User: Here is a 91-residue minibinder against a minor capsid protein from Bacillota, or possibly one domain of it.

Target: MDLIDRLCEALNTVPDLPTRVRIGYMQADDSIGLYPLPGSSVIDQDWAGNQTKRINYEIAIRTKDQELANDSLWKISNFLEQLNDIESKNDSFQFDEIEQTGLPSVSEQDTQGYSVYMLDFFVDVVTNIKK

Starting binder: SKSLFEIYQNLSERVREAYDEYGGSEDVIELLAMNNVVMKATMFPEKADERSVEELEYAIEVFERNGFDIEELEEVLEVQEEVVEEKRRNQ

In silico complex, binder last:
């Protein structure tokens, strides 16, 4: 299932982010990472083998600049809110919905003076057991 | 010795190699999720608590059963355990 690649590509269309969004990676300076989280689950299944899966994700923004982080989170949050389709390139899923979850992250300072800001969301997709 | 951040970056490169080879399989998605646990442990060592130690122990188990070298991750775990012990002594 190529969902995380398609999601990362979509996020990288958001203008004026401080860095590219990268899957599972942080740089030593300003960076934005996209991570799956534990707790993904099948939330519905029909008799024809169609399953609705809820996949949990987190975007983490690492920077010393709180205003830049807040602006970037707003842009990403607004983009996710307006996103109404993510298309698989290998027919491994059909997009259903996307929704932000959890409380907004507050600034956390790491050992090097950088704060990391986090936005949690889920994506629901439909897959078929036969495929 | 490597910094905690360097340990995370090296792990991330290896997880990305697994992703490039096997794609978004369930095993690789789990590795990416455990990589998020390691990211938090290496960037916020002072926030270690009993729960984060347990989460990191589980992440190390997942990495080990997937053939990753865990020696440096055990160093991250030792740092977390020291932070938890120091907090207990200061209470």
């Amino acid at each position: 299932m190529d969902l995380i690649d398609r999601l990362c590509e979509a996020l990288n269309t958001v203008p004026d982010l401080p860095t590219r969004v990268r899957i599972g990676y942080m740089q030593a300076d300003d960076s934005i990472g996209l991570y799956p989280l534990p707790g993904s689950s099948v939330i519905d299944q029909d008799w024809a083998g169609n399953q609705t899966k809820r996949i949990n994700y987190e975007i983490a923004i690492r920077t010393k600049d709180q205003e830049l982080a807040n602006d970037s989170l707003w842009k990403i949050s607004n983009f996710l809110e307006q996103l109404n389709d993510i298309e698989s390139k290998n027919d491994s899923f059909q997009f259903d919905e996307i929704e932000q979850t959890g409380l907004p992250s507050v600034s956390e300072q790491d050992t090097q003076g950088y704060s990391v800001y986090m936005l949690d969301f889920f994506v629901d997709v439909v897959t078929n057991i036969k495929k | 010795s490597k910094s905690l951040f360097e340990i995370y970056q090296n792990l991330s490169e290896r997880v990305r190699e697994a992703y490039d080879e096997y794609g978004g399989s369930e095993d690789v998605i789990e590795l990416l999720a455990m990589n998020n646990v390691v990211m938090k442990a290496t960037m916020f060592p002072e926030k270690a608590d009993e729960r984060s130690v347990e989460e990191l122990e589980y992440a190390i188990e997942v990495f080990e059963r997937n053939g990753f070298d865990i020696e440096e991750l055990e160093e991250v775990l030792e740092v977390q355990e020291e932070v938890v012990e120091e907090k207990r002594r200061n209470q």

How does it sit?

Expert: Two binder helices do most of the work. On the first, F5, Y8 and S12 lie along the target's Y25–A28 loop, while Y19 reaches target I4 and D5. On the second, I29, L32 and A33 gather around target P36, and N36 and K40 pair with target E58. Just beyond, binder F44 rests on target V116.

All structures and outcomes here are computed, so real binding may differ. Each step makes replacements in the template, the best binder so far, and is compared with it.

User: Does N35S sacrifice binding strength?

Expert: No, predicted strength improves, and this becomes the template. The second-helix asparagine hydrogen-bonds to the backbone of target G24, whereas serine only grazes target Y35. Elsewhere, binder I29 gains packing on target I4, and binder R16 nears the like-charged target R22. A smaller side chain may let the helix settle, but the contacts don't clearly explain the gain.

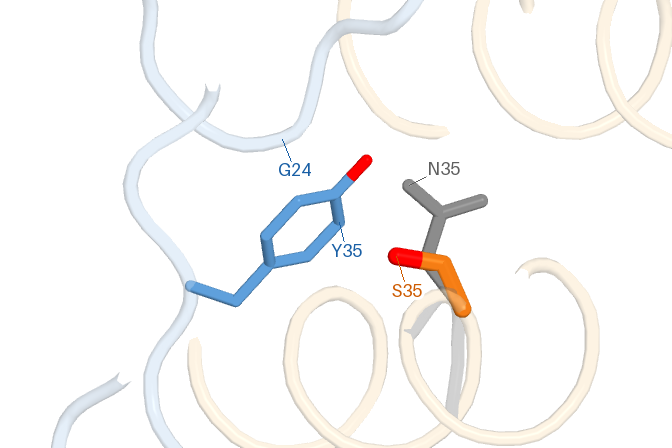
N35S beside target G24 and Y35, with the old side chain gray, the new one orange and target residues blue. Only one of the repeated predictions is pictured each time, with dashes for its possible hydrogen bonds; the text counts only contacts that most of the models share.

User: Does binding survive R16W/F44W/K47E intact?

Expert: No, it is predicted to weaken, so the template stays. W16 still packs on target Y25 but loses arginine's hydrogen bond to the target I23 backbone. In the loop, W44 trades target D110 and V116 for M118, and E47 puts a negative charge near target E108. Repulsion may contribute, though no replacement is isolated.

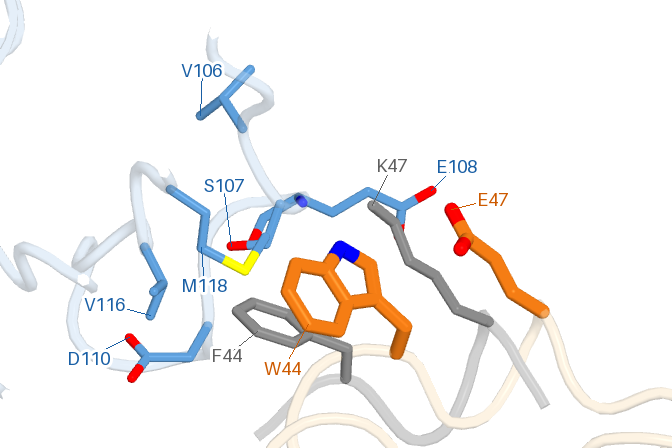
F44W and K47E near target S107, E108, V116 and M118.

User: Determine whether binding rises after S12A/R16N/E46Q.

Expert: Yes, it rises in the model, and all three are carried forward. On the first helix, A12 packs on target Y25 where serine bonded to the target G24 backbone. N16 now makes that bond, without arginine's positive charge beside target R22. Position 46 has no lasting contact either way. Relieved repulsion is plausible, but credit belongs to the set.

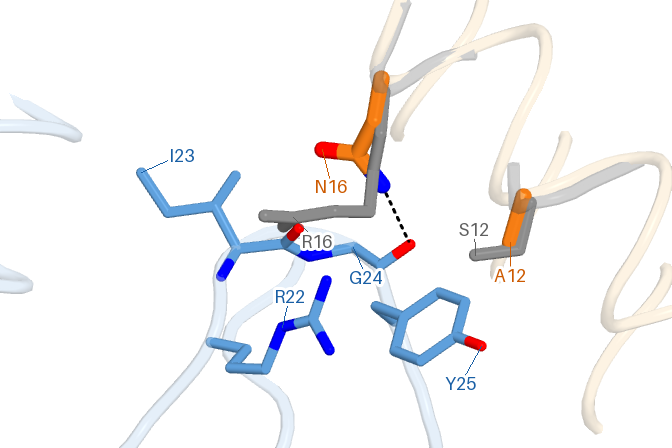
R16N and S12A along target R22, I23, G24 and Y25.

User: Does Q9V/E13I/M39I cost binding strength?

Expert: Yes, predicted strength drops sharply, and the set is discarded. In the template, Q9 bonds to the target M26 backbone, E13 bonds to target Y25, and M39 packs on target M26 and Y35. Valine and isoleucine cannot make those side-chain bonds, and their branching suits helices less well. The variant has no reliable placement, so the cause is uncertain.

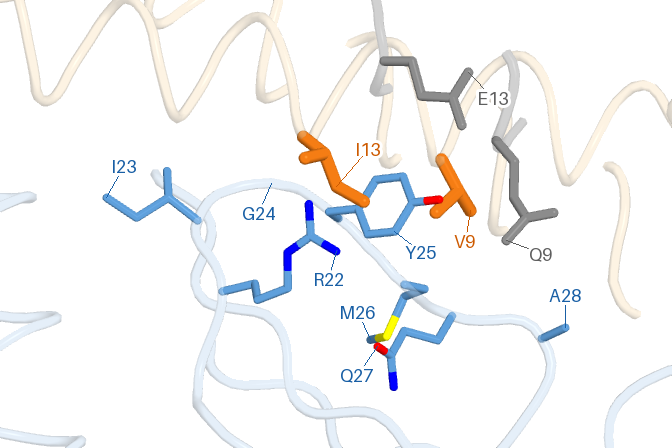
Q9V and E13I overlaid on the template's pose, by target Y25, M26 and Q27.

User: Does binding survive Y8L/A33W/F44W intact?

Expert: No, it is expected to weaken greatly, and the template stands. L8 keeps target M26 but lacks the hydroxyl that bonded to target Y35. W33 retains alanine's packing on target P36–P38 and adds a backbone bond, while W44 again leaves target V116. Binder Q9 and N16 lose backbone bonds too, suggesting the added bulk may shift the first helix.

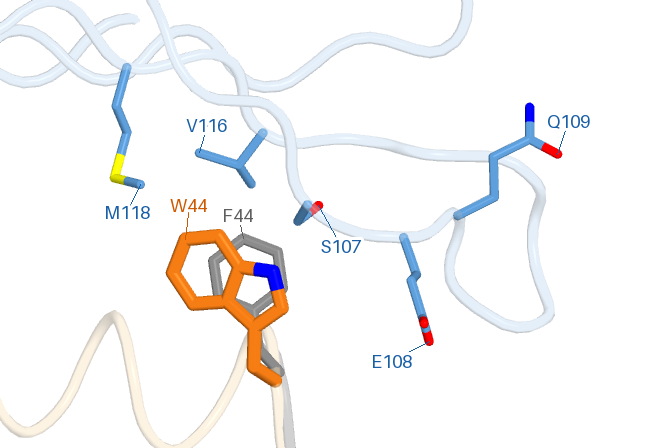
F44W near target S107, V116 and M118.

User: Determine whether binding rises after A33K/N36S/K40R.

Expert: No, predicted binding falls steeply, so these are dropped. On the second helix, K33 still touches target P36–P38, but brings charge to a nonpolar patch. S36 loses asparagine's hydrogen bond to target E58. R40 preserves the salt bridge to that glutamate but leaves target M118. Any of these could matter.

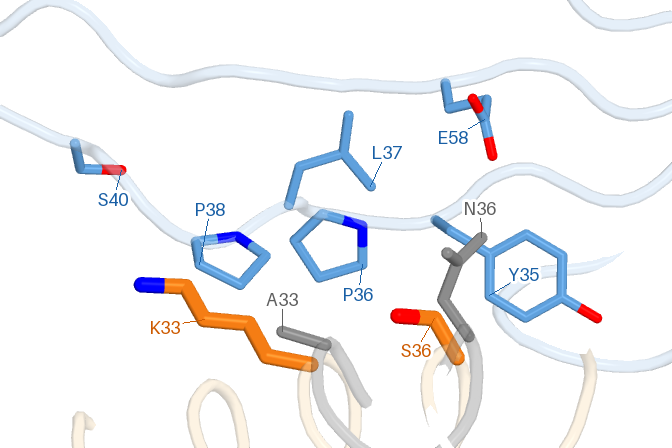
A33K and N36S by target Y35, P36, P38 and E58.

User: Does Y19F/L32H/T42K sacrifice binding strength?

Expert: Yes, heavily in the prediction, and none is kept. The model cannot place this variant with confidence. Phenylalanine lacks the hydroxyl Y19 offers target D5, and histidine is more polar than the leucine packed on target I23 and P36. T42 only brushes target T111, so the other two are likelier causes.

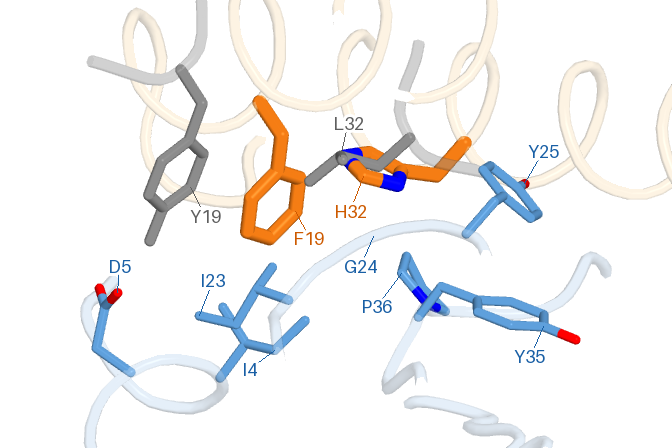
L32H and Y19F near target I4, D5, I23 and P36.

User: Does binding survive E13D intact?

Expert: Yes, predicted binding is about level, and the template is unchanged. Glutamate packs on and hydrogen-bonds to target Y25, while the shorter aspartate hardly reaches it. Binder M43 picks up target V116. The bond to the tyrosine seems dispensable.

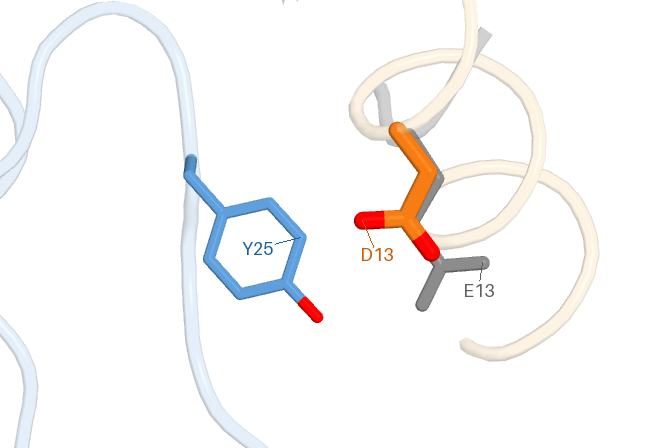
E13D beside target Y25.

User: Determine whether binding rises after K2P/G24S/S25T.

Expert: Yes, modelled binding rises, giving a new template. In the loop between the helices, G24 merely skims target M1, whereas serine's hydroxyl allows hydrogen bonds with the target's M1 backbone and D5. Binder I29 regains target I4 as Y19 leaves it. Positions 2 and 25 have no stable contacts before or after, making S24 the likeliest contributor, though it isn't tested alone.

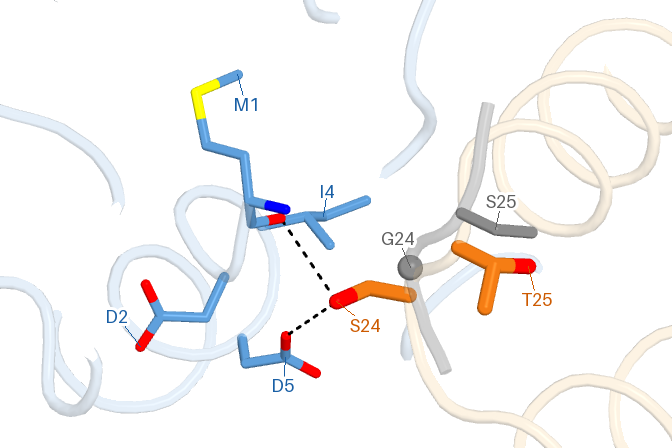
G24S and S25T near target M1, D2, I4 and D5.

User: Does N16L give up binding strength?

Expert: No, predicted strength is roughly preserved, and the template keeps N16. Asparagine bonds to the backbone of target I23 and G24; leucine packs on target Y25 instead. Nonpolar contact with the ring may offset the lost bonds.

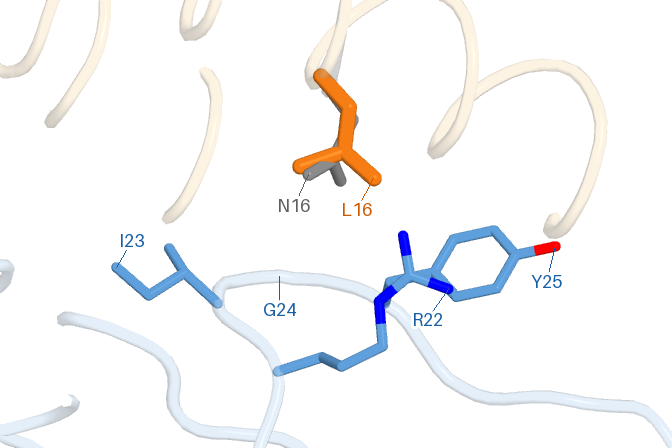
N16L by target I23, G24 and Y25.

User: Does binding survive F5Q/N36K/K40E intact?

Expert: No, it weakens severely in the model, so the template stays. Q5 abandons the phenyl ring's seat on target Q27, A28 and R62 for target Q112. K36 forms a salt bridge with target E58, but E40, now sharing that residue's charge, loses its own. Binder Y8 also lets go of target M26 and Y35. The relocated bridge apparently cannot cover these losses.

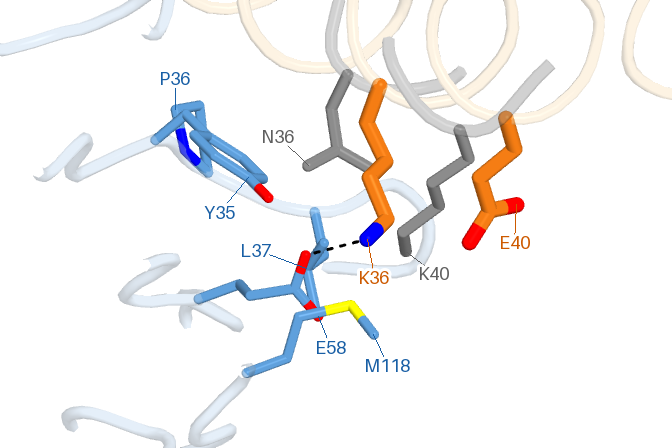
N36K and K40E near target Y35, L37 and E58.

User: Determine whether binding rises after N16D/L32I/A33I.

Expert: No, predicted binding falls far, and the set is discarded. No dependable pose emerges, so explanations are tentative. Aspartate lacks the amide hydrogens N16 can offer the target backbone, although leucine managed without them. The branched isoleucines may fit poorly where L32 and A33 meet target P36.

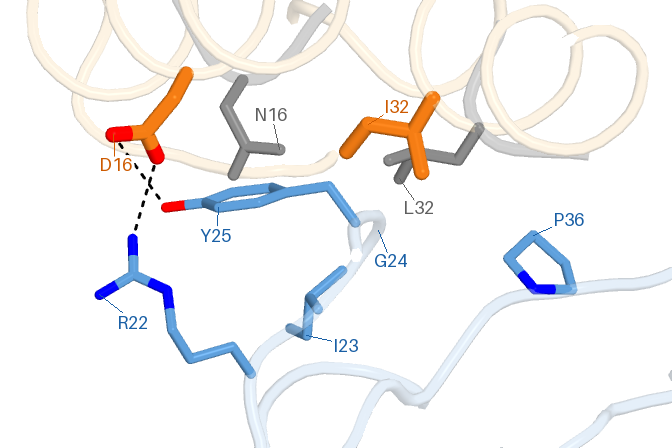
N16D and L32I by target I23, G24 and P36.

User: Does I29A/L32F/Q46L sacrifice binding strength?

Expert: Yes, the predicted loss is large, and the template holds. The variant's position is uncertain. Alanine removes most of the side chain that packs on target I4 and P36, while phenylalanine may crowd leucine's place on target I23 and P36. Q46 is peripheral, just grazing target E108.

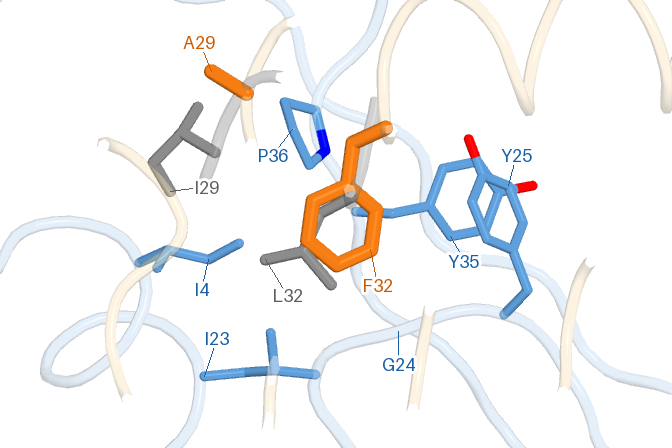
L32F and I29A around target I4, I23 and P36.

User: Does binding survive E13M/I29M/K40V intact?

Expert: No, it is predicted to weaken greatly, so none is adopted. M13 keeps the packing on target Y25 without the hydrogen bond, and M29 retains target I4 and P36. Short, uncharged V40 loses the salt bridge to target E58, and binder M43 slips off target M26 and R62. The bridge is a plausible cause, but isn't isolated.

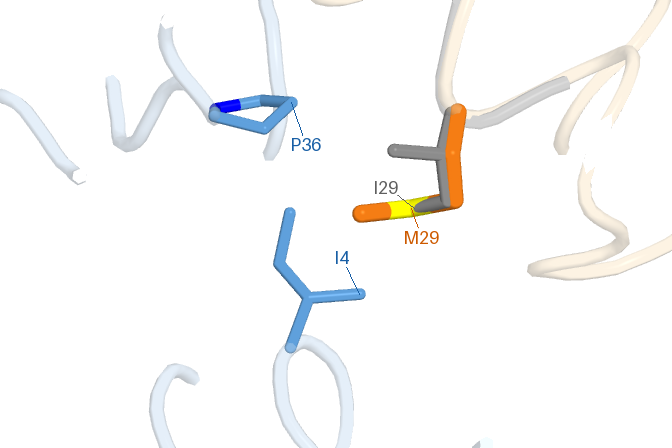
I29M against target I4 and P36.

User: Determine whether binding rises after F5W/E13M/N36R.

Expert: No, computed binding falls sharply, and the template remains. W5 keeps phenylalanine's partners, M13 scarcely meets target Y25, and R36 turns the hydrogen bond with target E58 into a salt bridge. Binder A33, however, loses target L37 and P38. The long arginine may displace that part of the helix, though the contacts don't settle it.

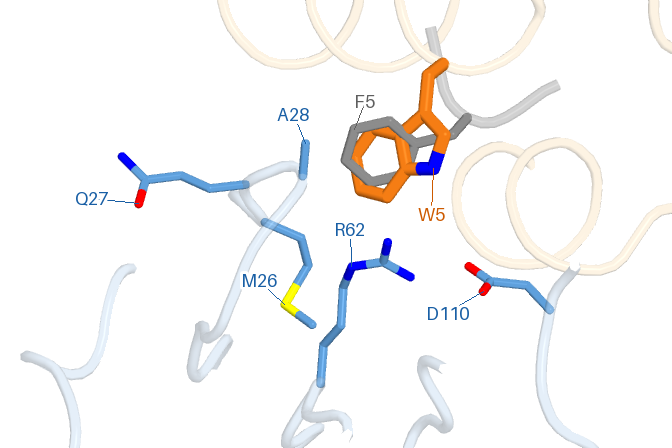
F5W by target Q27, A28 and R62.

User: Does N36G cost binding strength?

Expert: Yes, predicted strength declines, so N36 stays. Asparagine packs on target Y35 and L37 and bonds to target E58; glycine keeps only a faint touch on the tyrosine. This lone replacement suggests the side chain matters, though glycine may also loosen the helix.

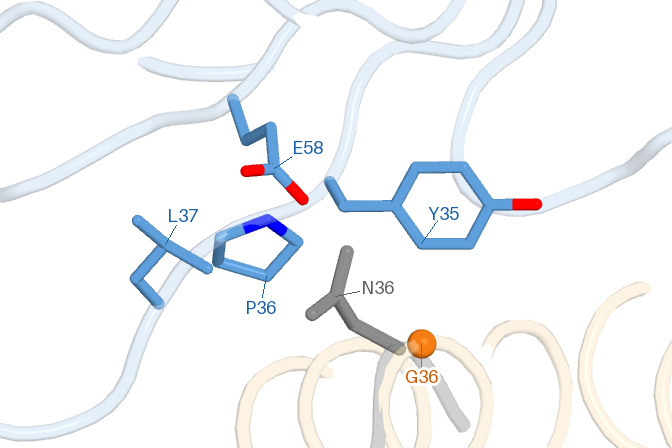
N36G near target Y35, L37 and E58.

User: Does binding survive E13R intact?

Expert: Yes, it is essentially intact in the model, and the template keeps E13. Arginine gives up glutamate's bond and packing, only skimming target Y25. With aspartate also tolerated, charge here seems to matter little.

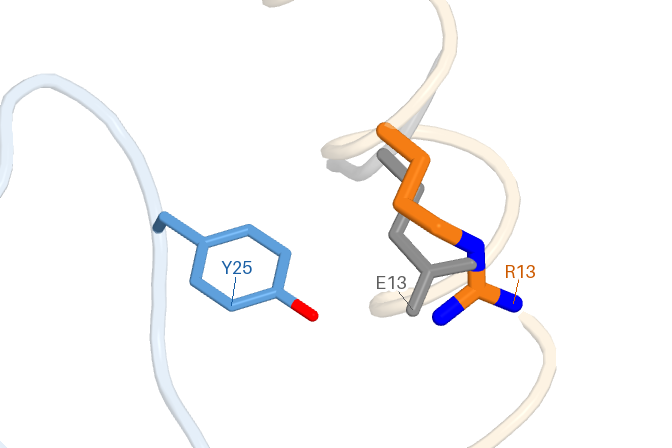
E13R beside target Y25.

User: Determine whether binding rises after F5Y/Q9M/K40R.

Expert: No, predicted binding falls, and these are dropped. Y5 bonds to the target A28 backbone but leaves target Q27. M9 moves from glutamine's partner, target Y25, to target M26 and Q27, and binder A12 and E13 lose the tyrosine too. R40 bridges target D120 as well as E58, which may not make up for that lost grip.

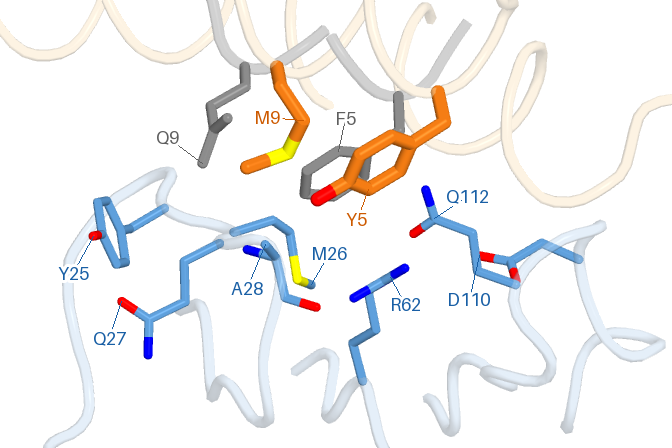
F5Y and Q9M along target Y25–A28 and R62.

User: Which design comes out best?

Expert: The template carrying K2P/S12A/R16N/G24S/S25T/N35S/E46Q. It is predicted to bind far better than the start, with a confidently modelled interface.

Final binder: SPSLFEIYQNLAERVNEAYDEYGSTEDVIELLAMSNVVMKATMFPQKADERSVEELEYAIEVFERNGFDIEELEEVLEVQEEVVEEKRRNQ

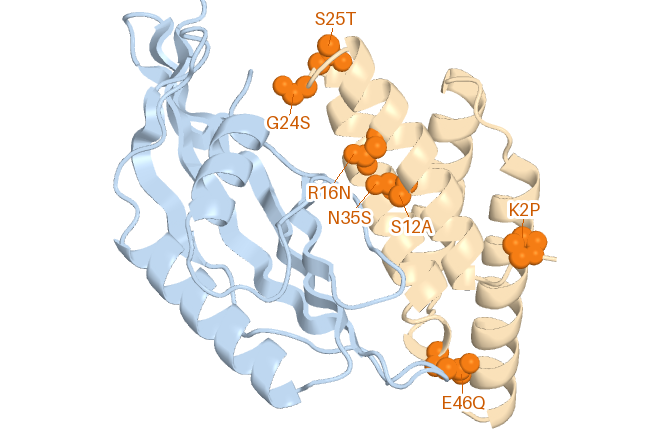
The whole final complex, target pale blue and binder pale orange, with side chains that differ from the start as orange spheres.

User: What does this target want from a binder?

Expert: The predictions favor snug nonpolar side chains around target P36: binder I29, L32 and a small A33. Target E58 suits an amide at binder 36 and a lysine at 40. Along target Y25–A28, they favor aromatic F5 and Y8, polar Q9 and a small A12, with neutral asparagine or leucine at 16. Hydroxyls at binder 19 and 24 serve target D5, serine is preferred to asparagine at 35, and M39, M43 and F44 pack on target Y35, M26 and V116, respectively. Binder 13 tolerates either charge.

They disfavor glycine at 36, and sets that enlarge 33, alter L32, put tryptophan at 44, remove the positive charge at 40 or place an acid near target E108. Most of these preferences come from combined replacements, so they are less certain than those for 13, 35 and 36.